Scientist: This site on dephospho-CoA kinase mixes charged, polar and greasy side chains, and a binder must make up for the water it strips from each polar group it covers. Ours is a helical minibinder of 63 residues.

The target: MPKKIKDKIIIGLVGEMVSGKDTVADYLAKKYKSKTISFSQPLRDILDRLYLPQTRINMATLGTLLRAKFGQDLLAKTIIEGIKDSKNKIICLPNIRLESDMTELKKFKNFILISIETDQKIRYQRITKRLQNKDDKNKTWAQFLKDSKLATETKIKKISQKAQYSINNNTNYPDLYSQVDSIMKEILKNTKV

The starting binder: MTASQRANVRLLGINNALAAAKTPEEFERVRQALQAVADDYPDNPQIQDTVEFAQEINEERSQ

Modelled complex:
């Protein structure tokens, strides 16, 4: 089993909200046996172990406290160790949102960034239909556009421009999965599978 | 302390004010304090990202 980062394939997914990142991550897990690892999971695990709620304020405070004491790169190093400890050859990081998410990972030749692109109007339609979040159901088109202009969403677009591969999620699941399969065929060929 | 440690200590204090803010004036003071940290550490991507996350929380709470 590969134990070193250089023996693994690390796939980062970047995309705007409701672009289909989770759908791609689930497909990679089912077909390619990838392990999904989240940058926020160590903080969530600590809050759970302490019986504290996973509020955005608690997440922010815990992260800042840990970095104040143990260093700015603590969480990035934690993710690197989690990748090394995984038995899976393929690792999926499904929510690349920030430059700091990538700082340590970009040092590895086996880190591959994939952008997931979905037309803005289609994303709005999917939010209003899903009811995954009460806030999502109550969004007007104008409010959706405002949310998409937030600084975090602007950085997601900028990071997407740096991706080595791009997937279009404007149609249906079979087309989405076919694009994933094509990209994975190329990735596996280039890493001497 | 390193520069990034000093920035995170400042952010801990601001997080307390963020959690306690209730009035428009308090939300504006939090916004300004967060922006001052971002302005003081322009070449530190993690500090920039931390400030942006806290600003999103503050804006949501102010509405």
């Amino acid at each position: 089993m590969p134990k070193k980062i250089k023996d693994k394939i690390i796939i980062g997914l970047v995309g705007e909200m409701v672009s289909g990142k989770d759908t791609v991550a689930d497909y990679l897990a089912k077909k390619y046996k990838s392990k999904t690892i989240s940058f926020s999971q160590p903080l969530r695990d600590i809050l759970d172990r302490l019986y504290l709620p996973q509020t955005r304020i608690n997440m922010a405070t815990l992260g800042t406290l840990l970095r104040a004491k143990f260093g700015q790169d603590l969480l990035a190093k934690t993710i690197i160790e989690g990748i090394k400890d995984s038995k899976n050859k393929i690792i999926c990081l499904p929510n690349i949102r920030l430059e700091s998410d990538m700082t340590e990972l970009k040092k590895f030749k086996n880190f591959i960034l994939i952008s997931i692109e979905t037309d803005q109007k289609i994303r709005y339609q999917r939010i209003t239909k899903r009811l995954q979040n009460k806030d999502d159901k109550n969004k007007t088109w104008a409010q959706f556009l405002k949310d998409s202009k937030l600084a975090t969403e602007t950085k997601i677009k900028k990071i997407s421009q740096k991706a080595q591969y791009s997937i279009n999620n404007n149609t249906n699941y079979p087309d989405l999965y076919s694009q994933v399969d094509s990209i994975m065929k190329e990735i596996l060929k280039n890493t001497k599978v | 302390m390193t520069a990034s440690q000093r920035a995170n200590v400042r952010l801990l204090g601001i997080n307390n004010a963020l959690a306690a803010a209730k009035t428009p004036e308090e939300f504006e003071r939090v916004r300004q304090a967060l922006q001052a940290v971002a302005d003081d550490y322009p070449d530190n991507p993690q500090i920039q990202d931390t400030v942006e996350f806290a600003q999103e929380i503050n804006e949501e709470r102010s509405q």

What kind of evidence do we have?

Colleague: The structures and binding outcomes are all computed predictions, with nothing measured. Each candidate is compared with the template, the best design so far.

Scientist: In binder helix 3, Gln48 grazes target Lys155, while Ile57 rests against target Arg56 and the target's own Ile57. Do Gln48Tyr and Ile57Glu together reduce affinity?

Colleague: Yes, predicted affinity decreases, and no reliable bound arrangement emerges. Putting a charge at a hydrophobic contact may be costly, but the two changes aren't separated here.

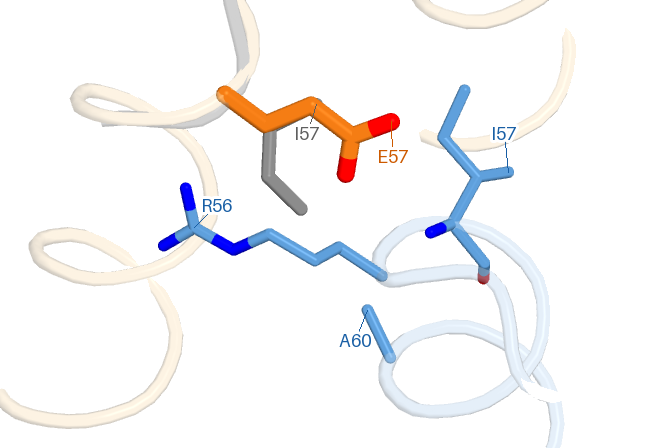
Ile57Glu overlaid on the template's pose, with the old side chain gray, the new one orange, and target Arg56, Ile57 and Ala60 blue. In every panel, a dashed line is a polar contact in that particular model; the text follows the consensus of the predictions, so the two can differ.

Scientist: If we make just Ile57Thr at that same contact, do we lose affinity?

Colleague: Yes, computed affinity falls, and the binder's placement is uncertain. Threonine is branched like isoleucine but smaller and polar, so the position probably needs nonpolar bulk.

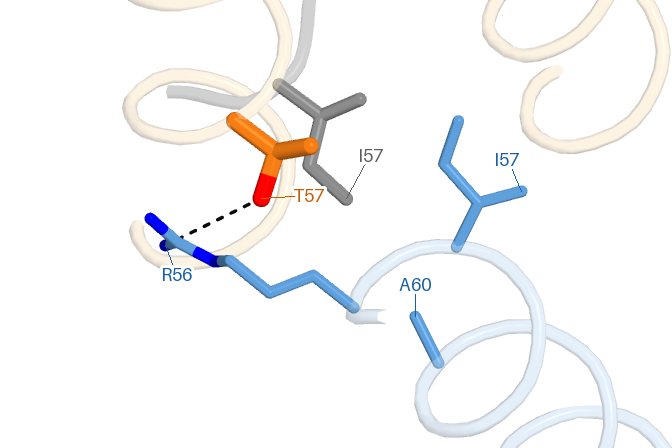
Ile57Thr beside target Arg56, Ile57 and Ala60.

Scientist: Next door, binder Glu56 forms a salt bridge with target Arg56. Is Glu56Lys an improvement?

Colleague: No, it is a predicted regression, with no dependable pose. The likely cause is that reversing the charge turns attraction to the arginine into repulsion.

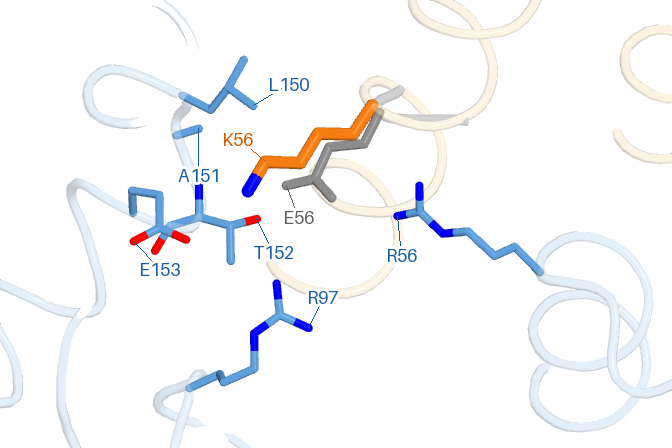
Glu56Lys overlaid on the template's pose, near target Arg56, Arg97 and Thr152.

Scientist: Binder Ala19, in helix 1, brushes target Ile57, and binder Thr50, in helix 3, just reaches target Thr64 and Arg67. Explain what Ala19Glu with Thr50Glu does.

Colleague: The pair enhances modelled binding and joins the template. Glu19 lies against target Ile57, while Glu50 hydrogen bonds to Thr64 and leans on Arg67, forming a salt bridge. Binder Gln46 loses its packing against target Ser100. Glu50's new partners plausibly explain the gain, though neither change is tried alone.

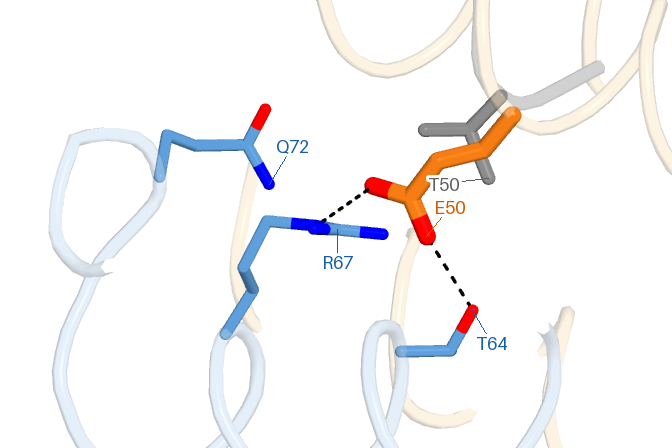
Thr50Glu with target Thr64, Arg67 and Gln72.

Scientist: Asn16, in binder helix 1, has no lasting contact with the target. Does the design bind better with Asn16Lys?

Colleague: No, predicted binding is about the same. Lysine finds no steady partner either, which probably explains the indifference. The template keeps Asn16.

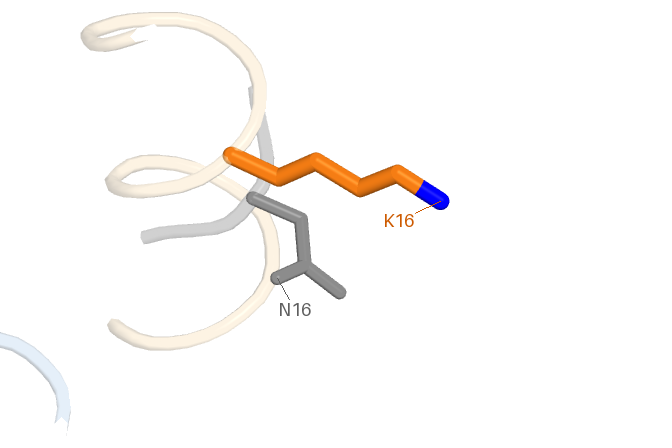
Asn16Lys, with no target residue near enough to draw.

Scientist: Binder Asn44, in a loop, skims target Gln72, and binder Pro45, in helix 3, skims target Ser100. Would Asn44Asp with Pro45Glu make the binder better?

Colleague: Probably, yes. Computed binding improves, and both carry forward. Asp44 hydrogen bonds to Gln72. Glu45 sits against target Leu98 and Glu99 and hydrogen bonds to the backbone of Glu99 and Ser100.

The neighbours adjust too. Binder Asp49 trades a hydrogen bond to Ser100 for a salt bridge with target Arg97. Binder Glu52 gives up its bridge to target Lys155 and hydrogen bonds to target Thr152, while binder Glu56 loses its bond to that threonine. Carboxylates are good hydrogen bond acceptors, which may underlie the benefit, but the credit belongs to the pair.

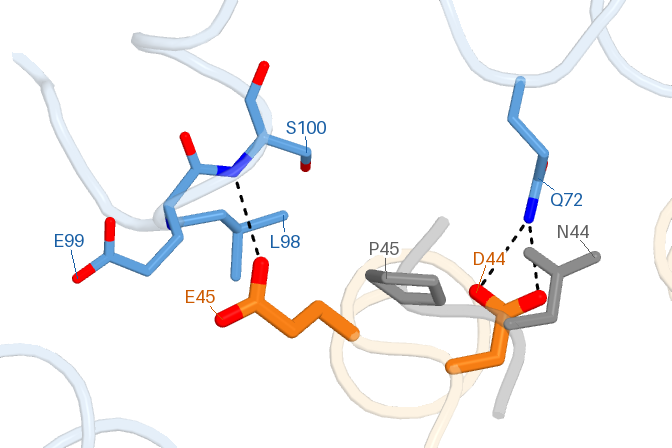
Pro45Glu and Asn44Asp with target Gln72, Leu98, Glu99 and Ser100.

Scientist: So binder Asp49 now pairs with Arg97, besides touching target Leu98, while binder Gln48 has no steady partner. Do Gln48Phe and Asp49Asn reduce affinity?

Colleague: Yes, affinity is expected to decrease. Phe48 meets target Ala151, and the Ile57 side chains of binder and target come together, but Asn49 lacks the salt bridge and hardly reaches Leu98. Those losses may outweigh the added packing.

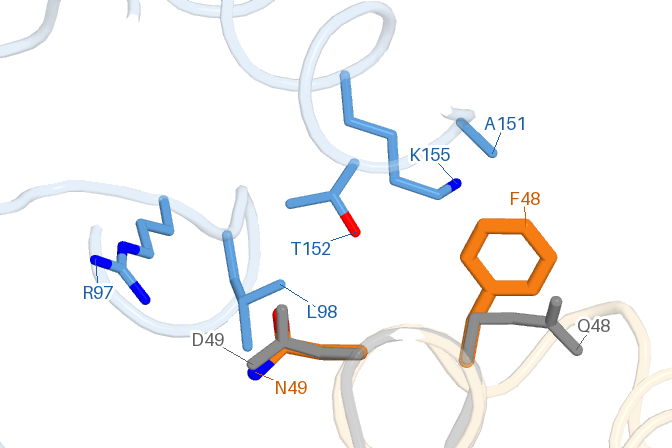
Asp49Asn and Gln48Phe near target Arg97, Leu98 and Ala151.

Scientist: Ile47, in binder helix 3, lightly touches target Gln72. If we make Ile47Leu, do we lose affinity?

Colleague: No, predicted affinity is kept. Leucine touches Gln72 just as lightly, and binder Leu11 gains contact with target Thr64. The two isomers seem to serve equally well, and Ile47 stays.

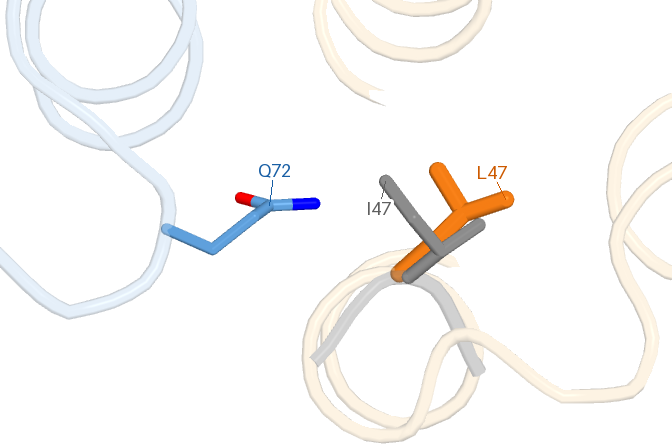
Ile47Leu beside target Gln72.

Scientist: In binder helix 1, Gln5 hydrogen bonds to the backbone of target Ala68, and Leu12 nestles against target Thr64 and Leu65. Is the candidate with Gln5Glu and Leu12Gly an improvement?

Colleague: No, it is a large predicted regression, without a trustworthy pose. Glycine removes the packing side chain and tends to loosen helices, while charged glutamate cannot donate a hydrogen bond as glutamine can. Either change could be responsible.

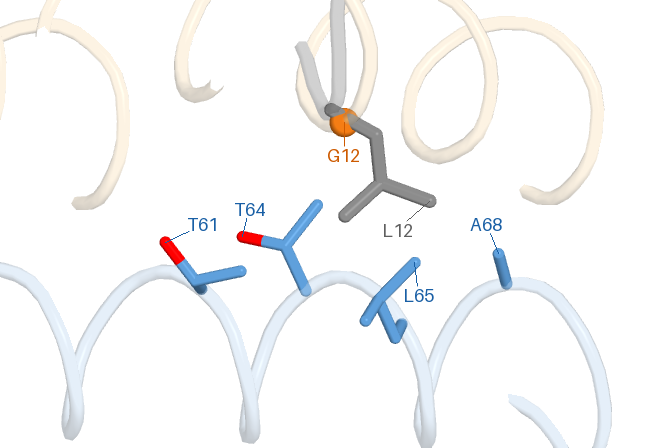
Leu12Gly with target Thr61, Thr64, Leu65 and Ala68.

Scientist: Gln63, at the binder's tail, grazes target Lys137. What does Gln63Arg do to binding?

Colleague: It leaves modelled binding essentially unchanged and isn't kept. Arg63 does form a salt bridge with target Asp147, but an ion pair on a presumably mobile, wet terminus may be worth little.

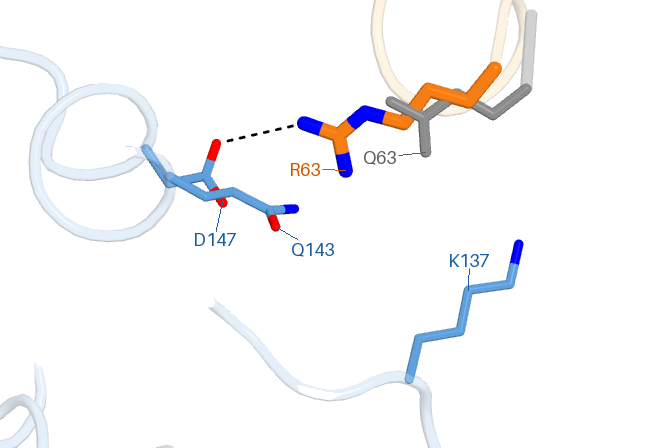
Gln63Arg with target Lys137, Gln143 and Asp147.

Scientist: Glu60, in binder helix 3, is another salt bridge partner of target Arg56. Does the design bind better with Glu60Arg?

Colleague: No, it is predicted to bind worse. Arg60 puts a positive charge close to Arg56, so repulsion probably replaces attraction, echoing Glu56Lys.

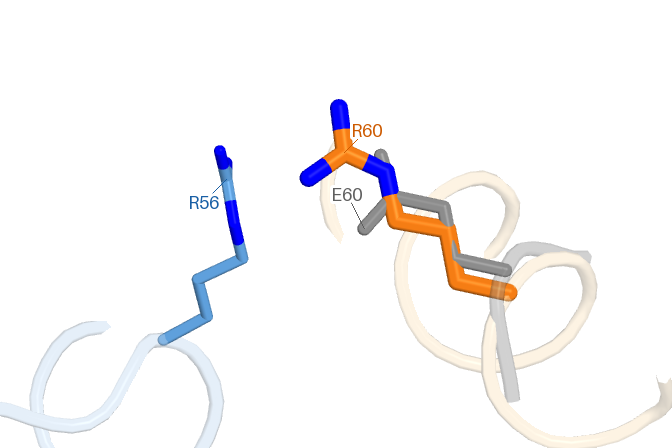
Glu60Arg beside target Arg56.

Scientist: Back in helix 1, binder Gln5 holds the Ala68 backbone, and binder Leu11 only brushes target Thr64. Would Gln5Ile with Leu11Val make the binder better?

Colleague: Probably not; it looks far worse in the prediction. Val11 settles against Thr64, but Ile5 scarcely reaches Ala68 and loses the hydrogen bond. Both replacements for Gln5 lack its amide, which suggests that group matters, though each comes with a second change.

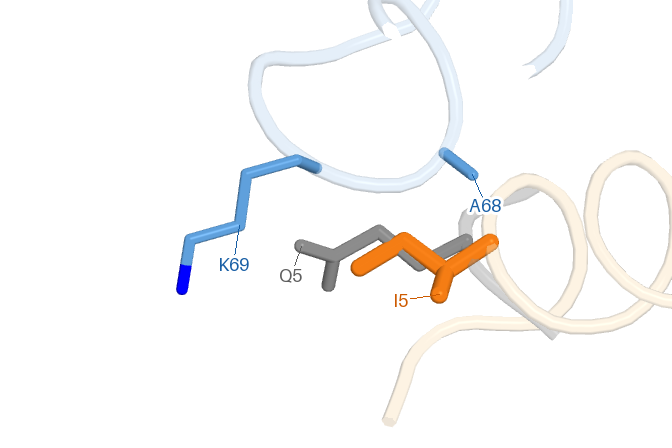
Gln5Ile with target Ala68 and Lys69.

Scientist: In the template, binder Ile47 skims target Gln72 and binder Ile57 rests on target Arg56. Do Ile47Leu and Ile57Arg together reduce affinity?

Colleague: Yes, computed affinity drops sharply. Leu47 still skims Gln72, and Arg57 lies against target Ile57. Binder Phe53 gains contact with that isoleucine, as binder Leu11 does with target Thr64. However, binder Leu18 and Glu19 come off target Ile57, and binder Glu50 loses its packing against target Arg67. Since Ile47Leu alone is neutral, Arg57 is the likely cause, perhaps because a long, charged side chain unsettles this hydrophobic cluster.

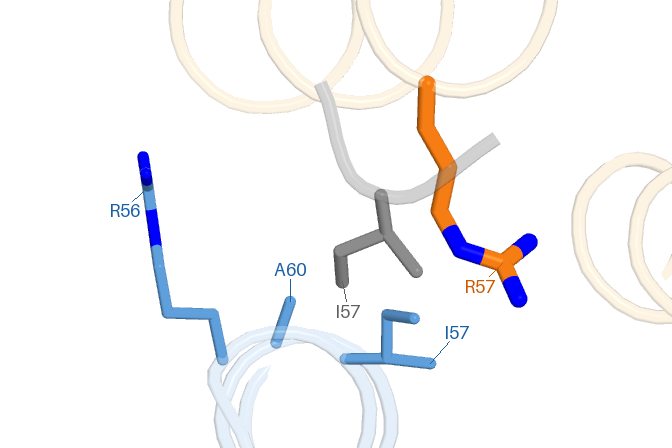
Ile57Arg with target Arg56, Ile57 and Ala60.

Scientist: Binder Glu50 has its hydrogen bond to target Thr64 and its salt bridge to target Arg67. If we make Glu50Trp, do we lose affinity?

Colleague: Yes, predicted affinity falls steeply, and the binder can't be placed with confidence. Tryptophan has no charge to offer Arg67 and is probably too bulky for a spot that accommodates threonine or glutamate.

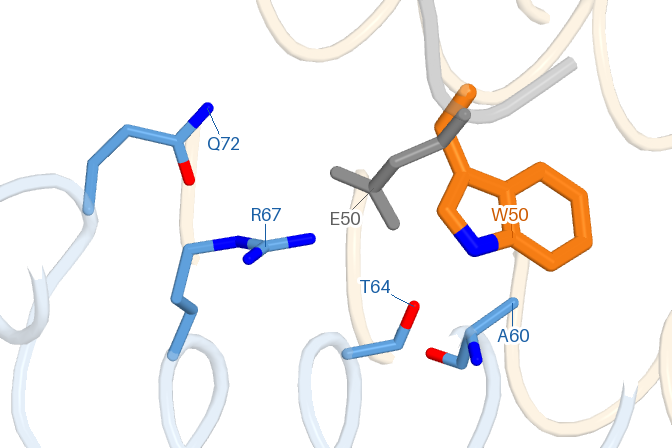
Glu50Trp with target Ala60, Thr64, Arg67 and Gln72.

Scientist: Asn15, in binder helix 1, sits against target Ile57. Does Asn15Leu represent an improvement?

Colleague: Yes, a predicted improvement, and it enters the template. Leu15 packs against target Ala60 and Thr64 instead. Their methyl groups probably suit leucine better than a polar amide, and leucine also favors a helix.

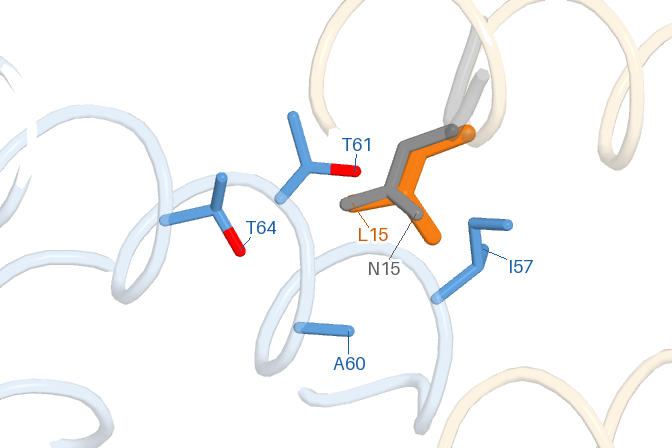
Asn15Leu with target Ile57, Ala60, Thr61 and Thr64.

Scientist: Which design is best overall?

Colleague: The one carrying Asn15Leu, Ala19Glu, Asn44Asp, Pro45Glu and Thr50Glu. Its predicted binding is far better than the starting binder's, and its interface is modelled with confidence.

Its sequence: MTASQRANVRLLGILNALEAAKTPEEFERVRQALQAVADDYPDDEQIQDEVEFAQEINEERSQ

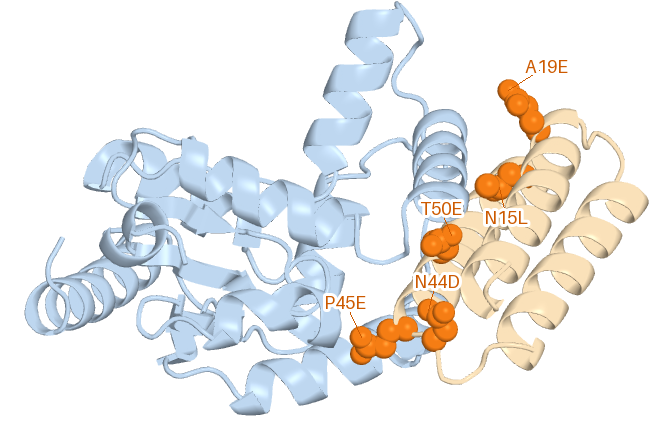
The final complex, with the target pale blue, the binder pale orange, and side chains that differ from the start as orange spheres.

Scientist: What does this target want from a binder, then?

Colleague: The predictions favor acids along binder helix 3, each facing a positive target residue: Glu45 with Lys155, Asp49 with Arg97, Glu50 with Arg67, and both Glu56 and Glu60 with Arg56. They also favor nonpolar side chains alongside, with binder Leu12, Leu15, Leu18, Phe53 and Ile57 covering the target helix from Arg56 to Leu65. Hydrogen bonds complete the modelled interface, joining binder Gln5 to the target's Ala68 backbone, binder Asn8 and Asp44 to target Gln72, and binder Glu52 to target Thr152.

On the binder, they argue against positive charges near target Arg56, polar or charged residues at position 57, and a bulky ring at 50. Gln5, Leu12 and Asp49 look worth keeping, though that evidence comes from paired changes. Positions 16, 47 and 63 tolerate the changes tried, with no predicted gain.